User: How can a nanobody grip a surface that mixes exposed hydrophobic side chains with amides that need hydrogen-bond partners? My target is a KTSC domain-containing protein from Bacillales.

Target sequence: MRSFFRQFLPRQNQPQEITYKELDSKLIKAARYDLATSHLYIRFHDGRELVYCRVTPYAYNAFLNADSFSDHFHSFISQRYLNYQVM

Starting nanobody: QVQLVESGGGLVQSGDSLRLSCTASGRDGIFYFMGWYRQAPGKRRELVADIDSDGEPLYADSVKGRFTISRDNTKDTVYLQMNSLKPEDTAVYYCNANDLVEQEAYWGKGTQVTVSS

This is the structural model for those sequences.
């Protein structure tokens, strides 16, 4: 059974880029996950953007739930997945 | 508006079983993931088990073969059957739910599980 569409209601002050979420991290500025391709997009504060390939929804869910996005990224993402720079 | 309410925690002896339940309210659809995390004093919160909307589970290595996660999407409820409990399973267990599209994580207030030797 696939997830049902959630009715979207715009919120005051929500960023117009609704597919990227800003993260509370000194390393990571924002992230976006594409469920259909299993690609995790990470924007870093230094201006780079990388895509990480074949990140399962479970792996992404663990990242979303991390106490520290930077620590989780370093431990479980940065060297685990094929990745390349976008632009 | 979204609330996650856990139940089923308690004090038990080593080798006993407990079943945790968590019911979500305040949402007009099902969550892609529901799951359980736990936190013991002085430790980081750690994943126990996750389950996707199709019922496919993922377990932490420390609980495989002892714990079983399941969900009932008609009741917006996730369950954790905990068998062969050990003192090291002592923790506050938190219900978690995520909608990956909105990137919104929801957490319950937690239920204490204490396993005495």

Advisor: It has to cover the nonpolar patches, such as the target's L35, P57 and Y58, while satisfying the nearby amides N61 and N65. Nothing here is measured in a lab: structures and outcomes alike are computed predictions. Numbering is sequential along each chain. Every replacement is in the binder, and each variant is built on and compared with the incumbent, the best design so far.

User: If the binder carries Q103L, does predicted binding get stronger?

Advisor: No, it weakens. Q103 in CDR3 hydrogen-bonds to the target's T19 backbone and Y60 and lies against K21. With leucine, the model finds no reliable pose, plausibly because this side chain cannot form those bonds.

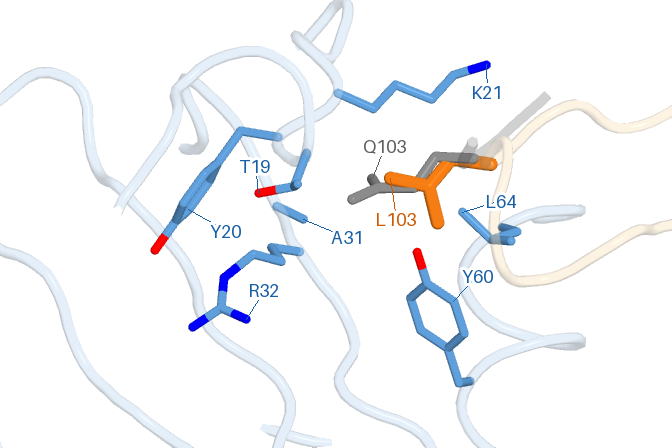
Q103L near target T19, K21 and Y60, with the old side chain gray, the new one orange and target residues blue. Throughout, dashed lines are the polar contacts of just the one model drawn; a bond that most other predictions lack is treated as absent in the text.

User: Claim: Y32R is a better predicted binder than the incumbent. Agree or disagree?

Advisor: Disagree; it is predicted to bind worse. Y32 in CDR1 rests on the target's L35 and P57, while the arginine variant cannot be placed with confidence. A long, charged side chain probably suits that nonpolar patch poorly.

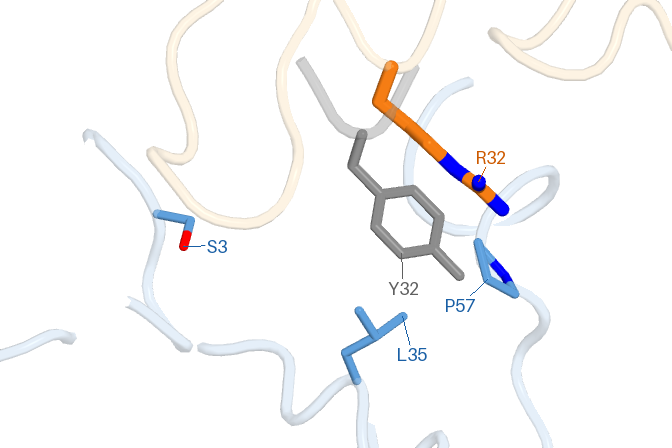
Y32R beside target L35 and P57.

User: Does Y32H show enhanced predicted affinity?

Advisor: Yes, enhanced, and it becomes the incumbent. Histidine keeps the contact with target L35 but leaves P57. Meanwhile, binder N98 gains target L64, L100 gains N61, and Q103 bonds to the Y33 backbone. The smaller ring may let CDR3 settle closer.

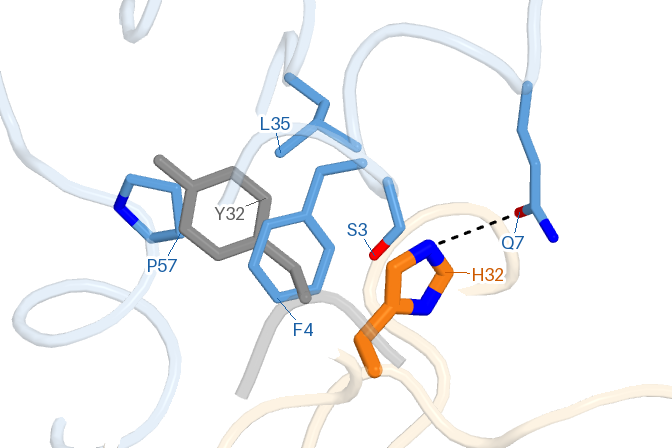
Y32H beside target L35 and P57.

User: With N98F, is binding expected to strengthen?

Advisor: No, it is expected to weaken sharply. N98 in CDR3 hydrogen-bonds to the target's N61 and N65 and touches L64. Phenylalanine leaves the pose uncertain, probably because it adds bulk and offers neither amide a partner.

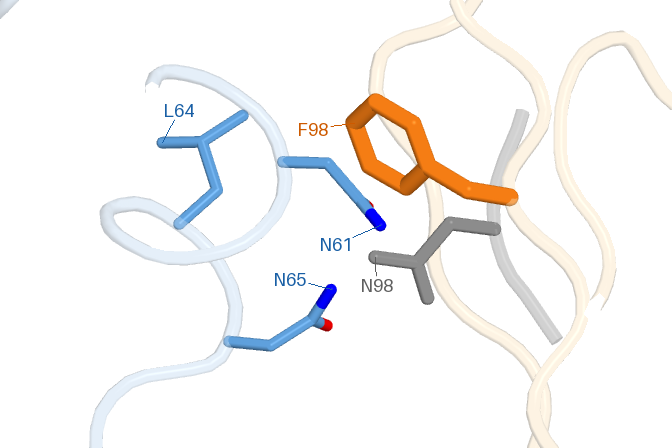
N98F among target N61, L64 and N65.

User: Suppose I claim D52T improves predicted binding. Do you agree?

Advisor: I agree, and D52T joins Y32H in the incumbent. In CDR2, aspartate both hydrogen-bonds to and packs against target Y58; threonine keeps only the packing. A neutral, methyl-bearing side chain may be a better neighbor for that ring, even without the bond.

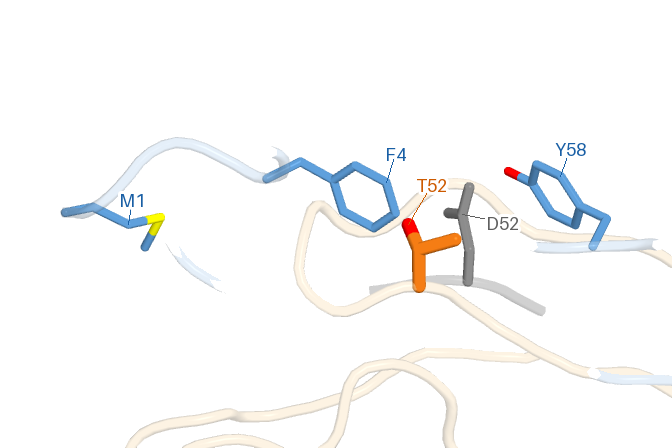
D52T next to target Y58.

User: Is computed affinity enhanced by H32D?

Advisor: No, greatly diminished. H32 only grazes target L35 in this incumbent, yet aspartate leaves no dependable pose. Losing so light a contact hardly explains that; a charge beside the leucine may be the cost.

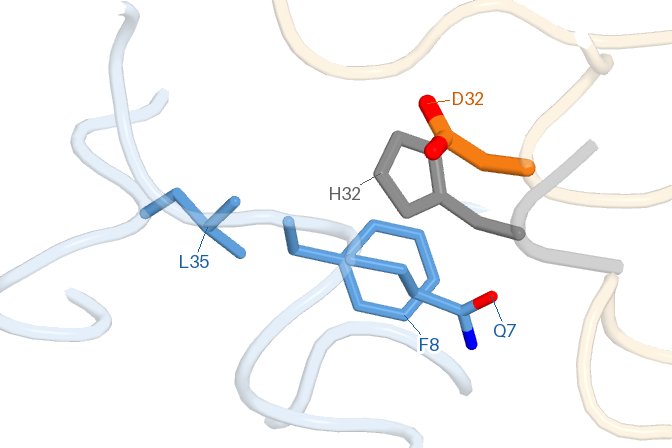
H32D near target Q7, F8 and L35.

User: Would F33L+N98Q strengthen predicted binding?

Advisor: No, it would weaken greatly. F33 in CDR1 covers the target's P57, Y58 and N61, while N98 bridges N61 and N65. The variant has no convincing pose. It both removes a ring and lengthens an amide, so this result cannot assign the blame.

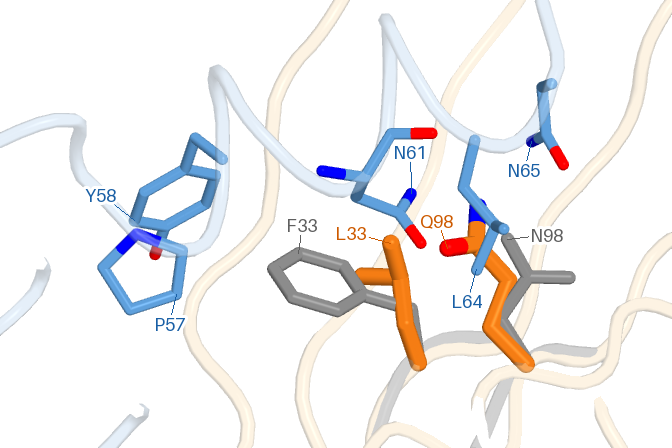
F33L+N98Q laid onto the earlier design's pose, near target P57, Y58, N61 and N65.

User: Claim: F33N+S53L beats the incumbent in the predictions. Agree?

Advisor: Disagree; it fares far worse. Asparagine at 33 still touches target N61 but loses P57 and Y58. Position 53 in CDR2 has no lasting target contact with either side chain. The lost ring is the likelier cause, though the pair does not isolate it.

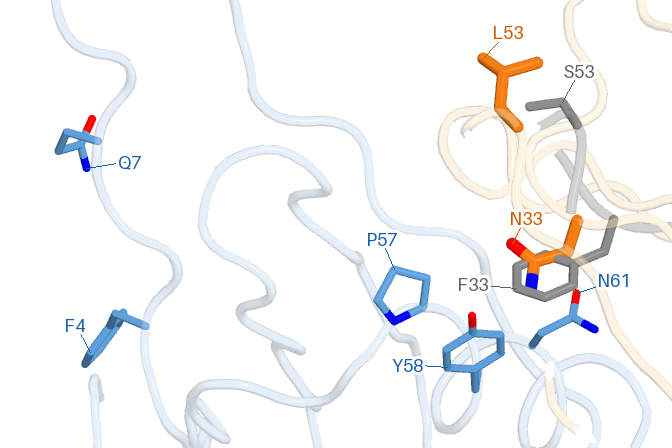
F33N+S53L near target P57, Y58 and N61.

User: Does H32D+E56K raise the expected affinity?

Advisor: No, it lowers it. D32 brushes target L35, as histidine does. At 56 in CDR2, a faint contact with target Y58 becomes a backbone hydrogen bond, while binder E104 loses its salt bridge to target K21. The drop is smaller than with H32D alone, so E56K may partly compensate.

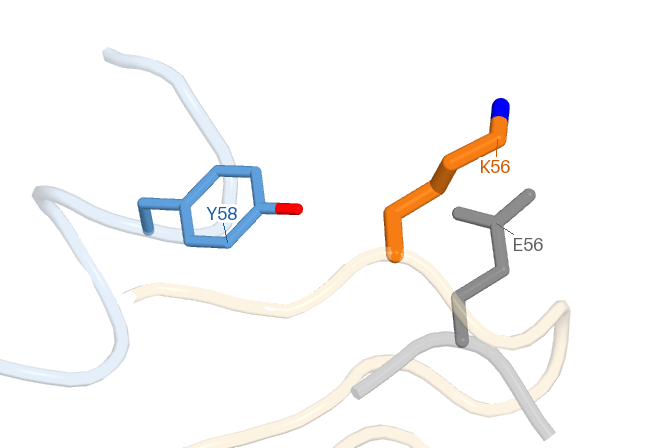
E56K next to target Y58.

User: If the binder carries N96Q+N98T, does modelled binding get stronger?

Advisor: No, much weaker. Both CDR3 positions keep their bonds to target N65, and T98 also keeps N61, but it loses L64. Framework Y37 stops bonding to target N65, and binder L100 leaves N61. The network seems to need precise geometry, though either replacement could be responsible.

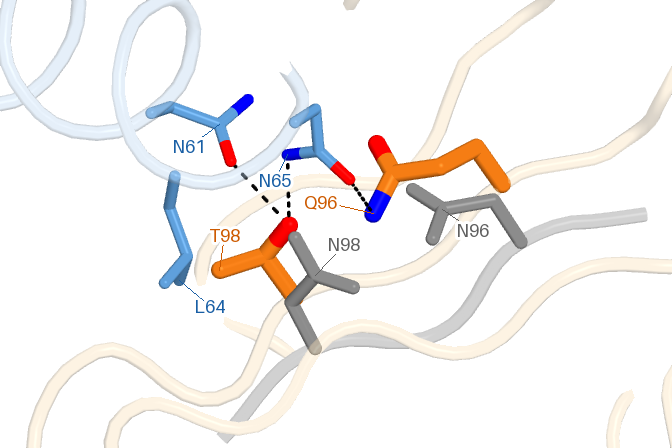
N96Q+N98T among target N61, L64 and N65.

User: Agree or disagree that H32N is the better predicted binder?

Advisor: Disagree; it is about equal, so H32 stays. Both side chains just skim target L35. Asparagine resembles aspartate in size, which suggests that charge is the trouble with H32D.

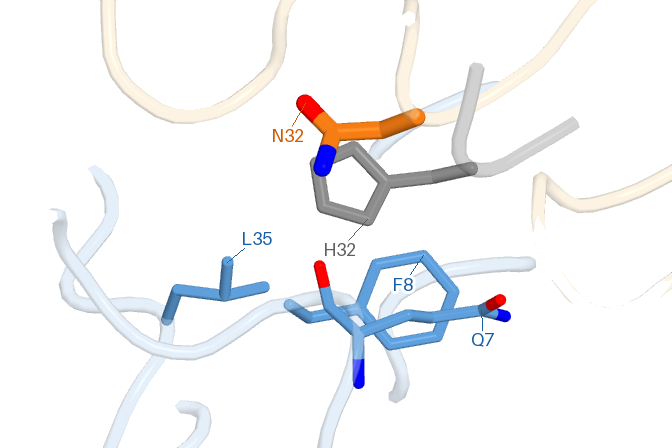
H32N near target Q7, F8 and L35.

User: Does S53Y+E56K show enhanced computed affinity?

Advisor: Yes, enhanced, and both replacements enter the incumbent. Position 53 still makes no persistent target contact, and 56 only brushes target Y58 before and after. The contacts do not explain the gain, and neither replacement can take sole credit.

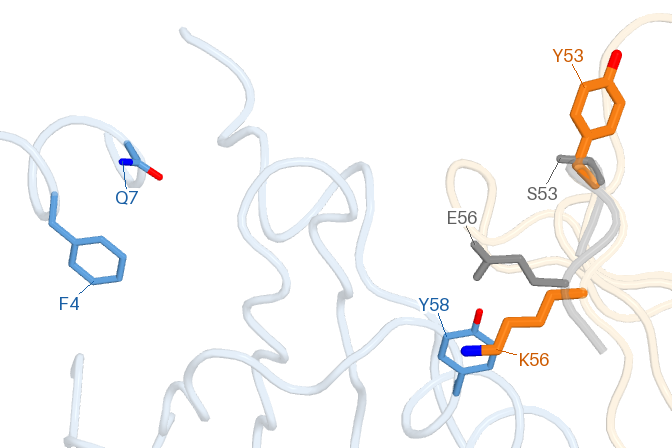
S53Y+E56K near target F4, Q7 and Y58.

User: Would L100E make predicted binding stronger?

Advisor: No, far weaker. L100 in CDR3 nestles against the target's P57, Y60 and N61. With glutamate, no trustworthy pose emerges, probably because burying a carboxylate against proline and an aromatic ring is costly.

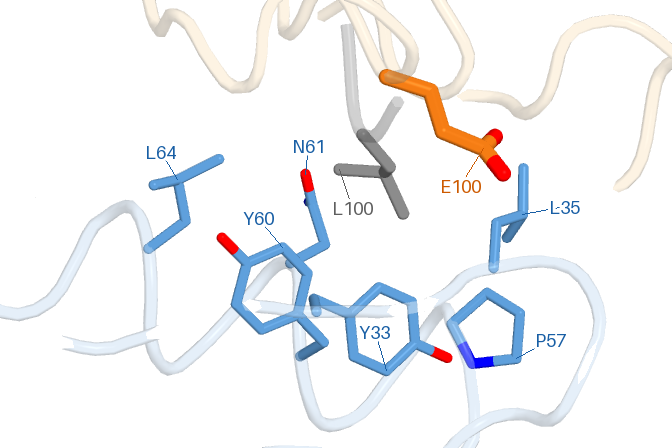
L100E laid onto the earlier design's pose, near target P57, Y60 and N61.

User: Claim: Q103N outdoes the incumbent in predicted binding. Agree?

Advisor: Disagree; it comes out worse. Asparagine keeps the bond to the target's T19 backbone and the packing on K21, and adds a bond to Y60, while binder L100 picks up target Y33. But position 103 loses its bond to the Y33 backbone and its own backbone bond to K21. Glutamine's extra reach appears to matter.

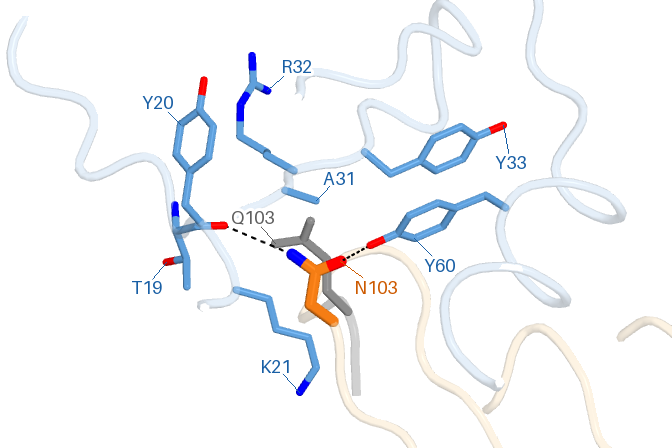
Q103N among target T19, K21, Y33 and Y60.

User: Is expected affinity higher with N98K?

Advisor: No, much lower. N98's bonds to target N61 and N65 give way to an unresolved pose. Lysine is long and charged and cannot accept a hydrogen bond through its side chain, so it probably cannot bridge those amides.

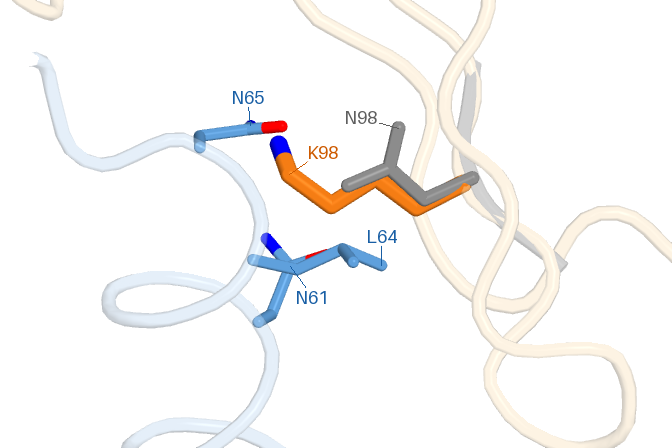
N98K laid onto the earlier design's pose, near target N61, L64 and N65.

User: If the binder carries F33L alone, does predicted binding strengthen?

Advisor: No, it falls steeply. Where phenylalanine spans target P57, Y58 and N61, leucine gives no reliable placement. Hydrophobicity alone seems insufficient without the broad, flat ring. This replacement could by itself account for the loss with F33L+N98Q.

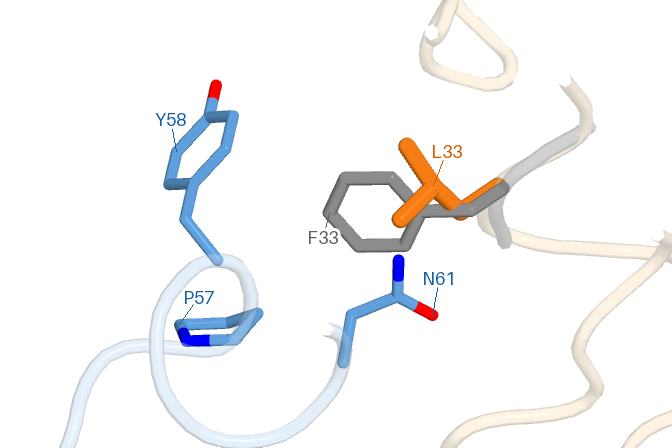
F33L laid onto the earlier design's pose, near target P57, Y58 and N61.

User: Would you agree that N98R+L100F is a better modelled binder?

Advisor: No; it is far worse. The incumbent's N98 bonds to target N61 and N65, and its L100 packs against P57, Y60 and N61. With both enlarged, the pose is uncertain. Arginine may fail as lysine does, so phenylalanine at 100 cannot be judged separately.

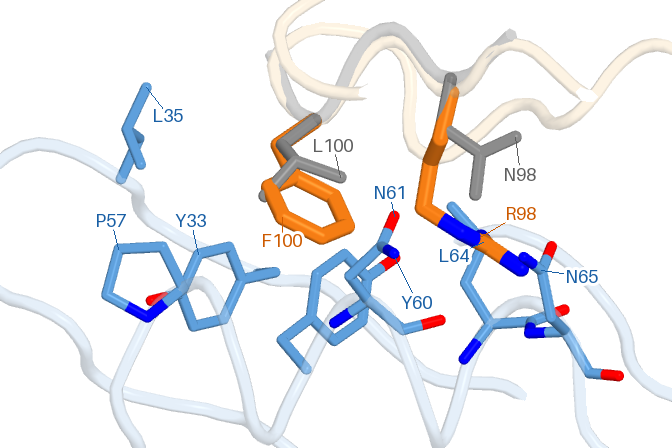
N98R+L100F laid onto the earlier design's pose, near target P57, Y60, N61 and N65.

User: Does F33L+L100V enhance predicted affinity?

Advisor: No, it diminishes it greatly. Both side chains that cover target P57 and N61 shrink, and the model cannot settle on a pose. F33L already does that alone, so this says little about valine.

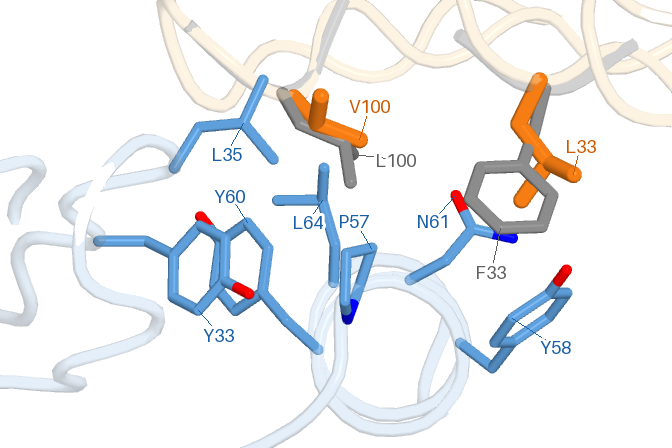
F33L+L100V laid onto the earlier design's pose, near target P57, Y58, Y60 and N61.

User: With V101D+Q103S, is binding expected to get stronger?

Advisor: No, much weaker. V101 in CDR3 lightly touches target L35, and Q103 reaches the target's T19 and Y33 backbones. The variant has no credible pose. A charge near the leucine, serine's short reach, or both could be responsible.

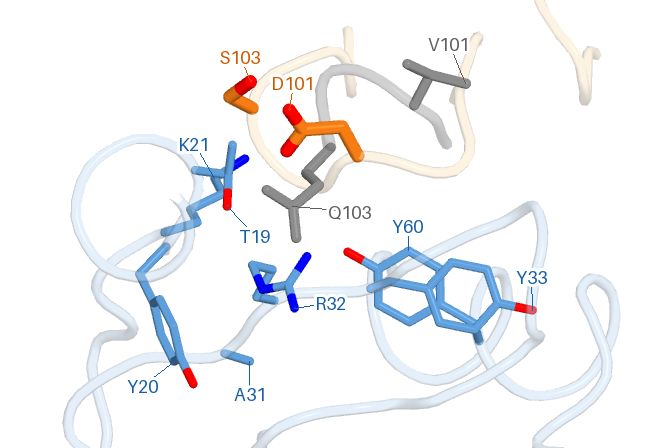
V101D+Q103S laid onto the earlier design's pose, near target T19, K21 and Y33.

User: Which design is best overall?

Advisor: The one carrying Y32H+D52T+S53Y+E56K. It is predicted to bind far better than the start, with a confidently modelled interface.

Final sequence: QVQLVESGGGLVQSGDSLRLSCTASGRDGIFHFMGWYRQAPGKRRELVADITYDGKPLYADSVKGRFTISRDNTKDTVYLQMNSLKPEDTAVYYCNANDLVEQEAYWGKGTQVTVSS

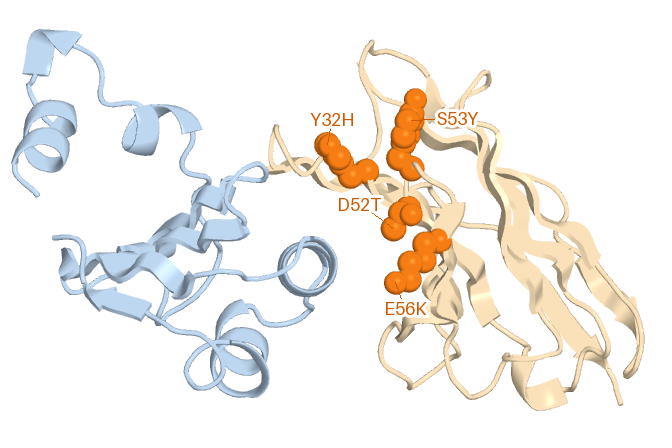
The final complex, with the target pale blue, the binder pale orange and side chains that differ from the start as orange spheres.

User: So what does this target want from a binder?

Advisor: The predictions favor an aromatic ring at binder position 33 over target P57, Y58 and N61, with leucine at 100 against P57, Y60 and N61. They favor asparagine at 98 to bridge target N61 and N65, and glutamine at 103 to reach the T19 and Y33 backbones. Binder N96, Y37, R45 and W107 also surround target N65, and R45 forms a salt bridge with D67, though none of these is tested alone.

At the edges, they favor a compact, uncharged residue at 32, histidine or asparagine, and threonine over aspartate at 52. Y53 and K56 help as a pair, for reasons the contacts leave open. They disfavor charge at 32 or 100, loss of the ring at 33, bulk at 98, and a shorter or nonpolar side chain at 103.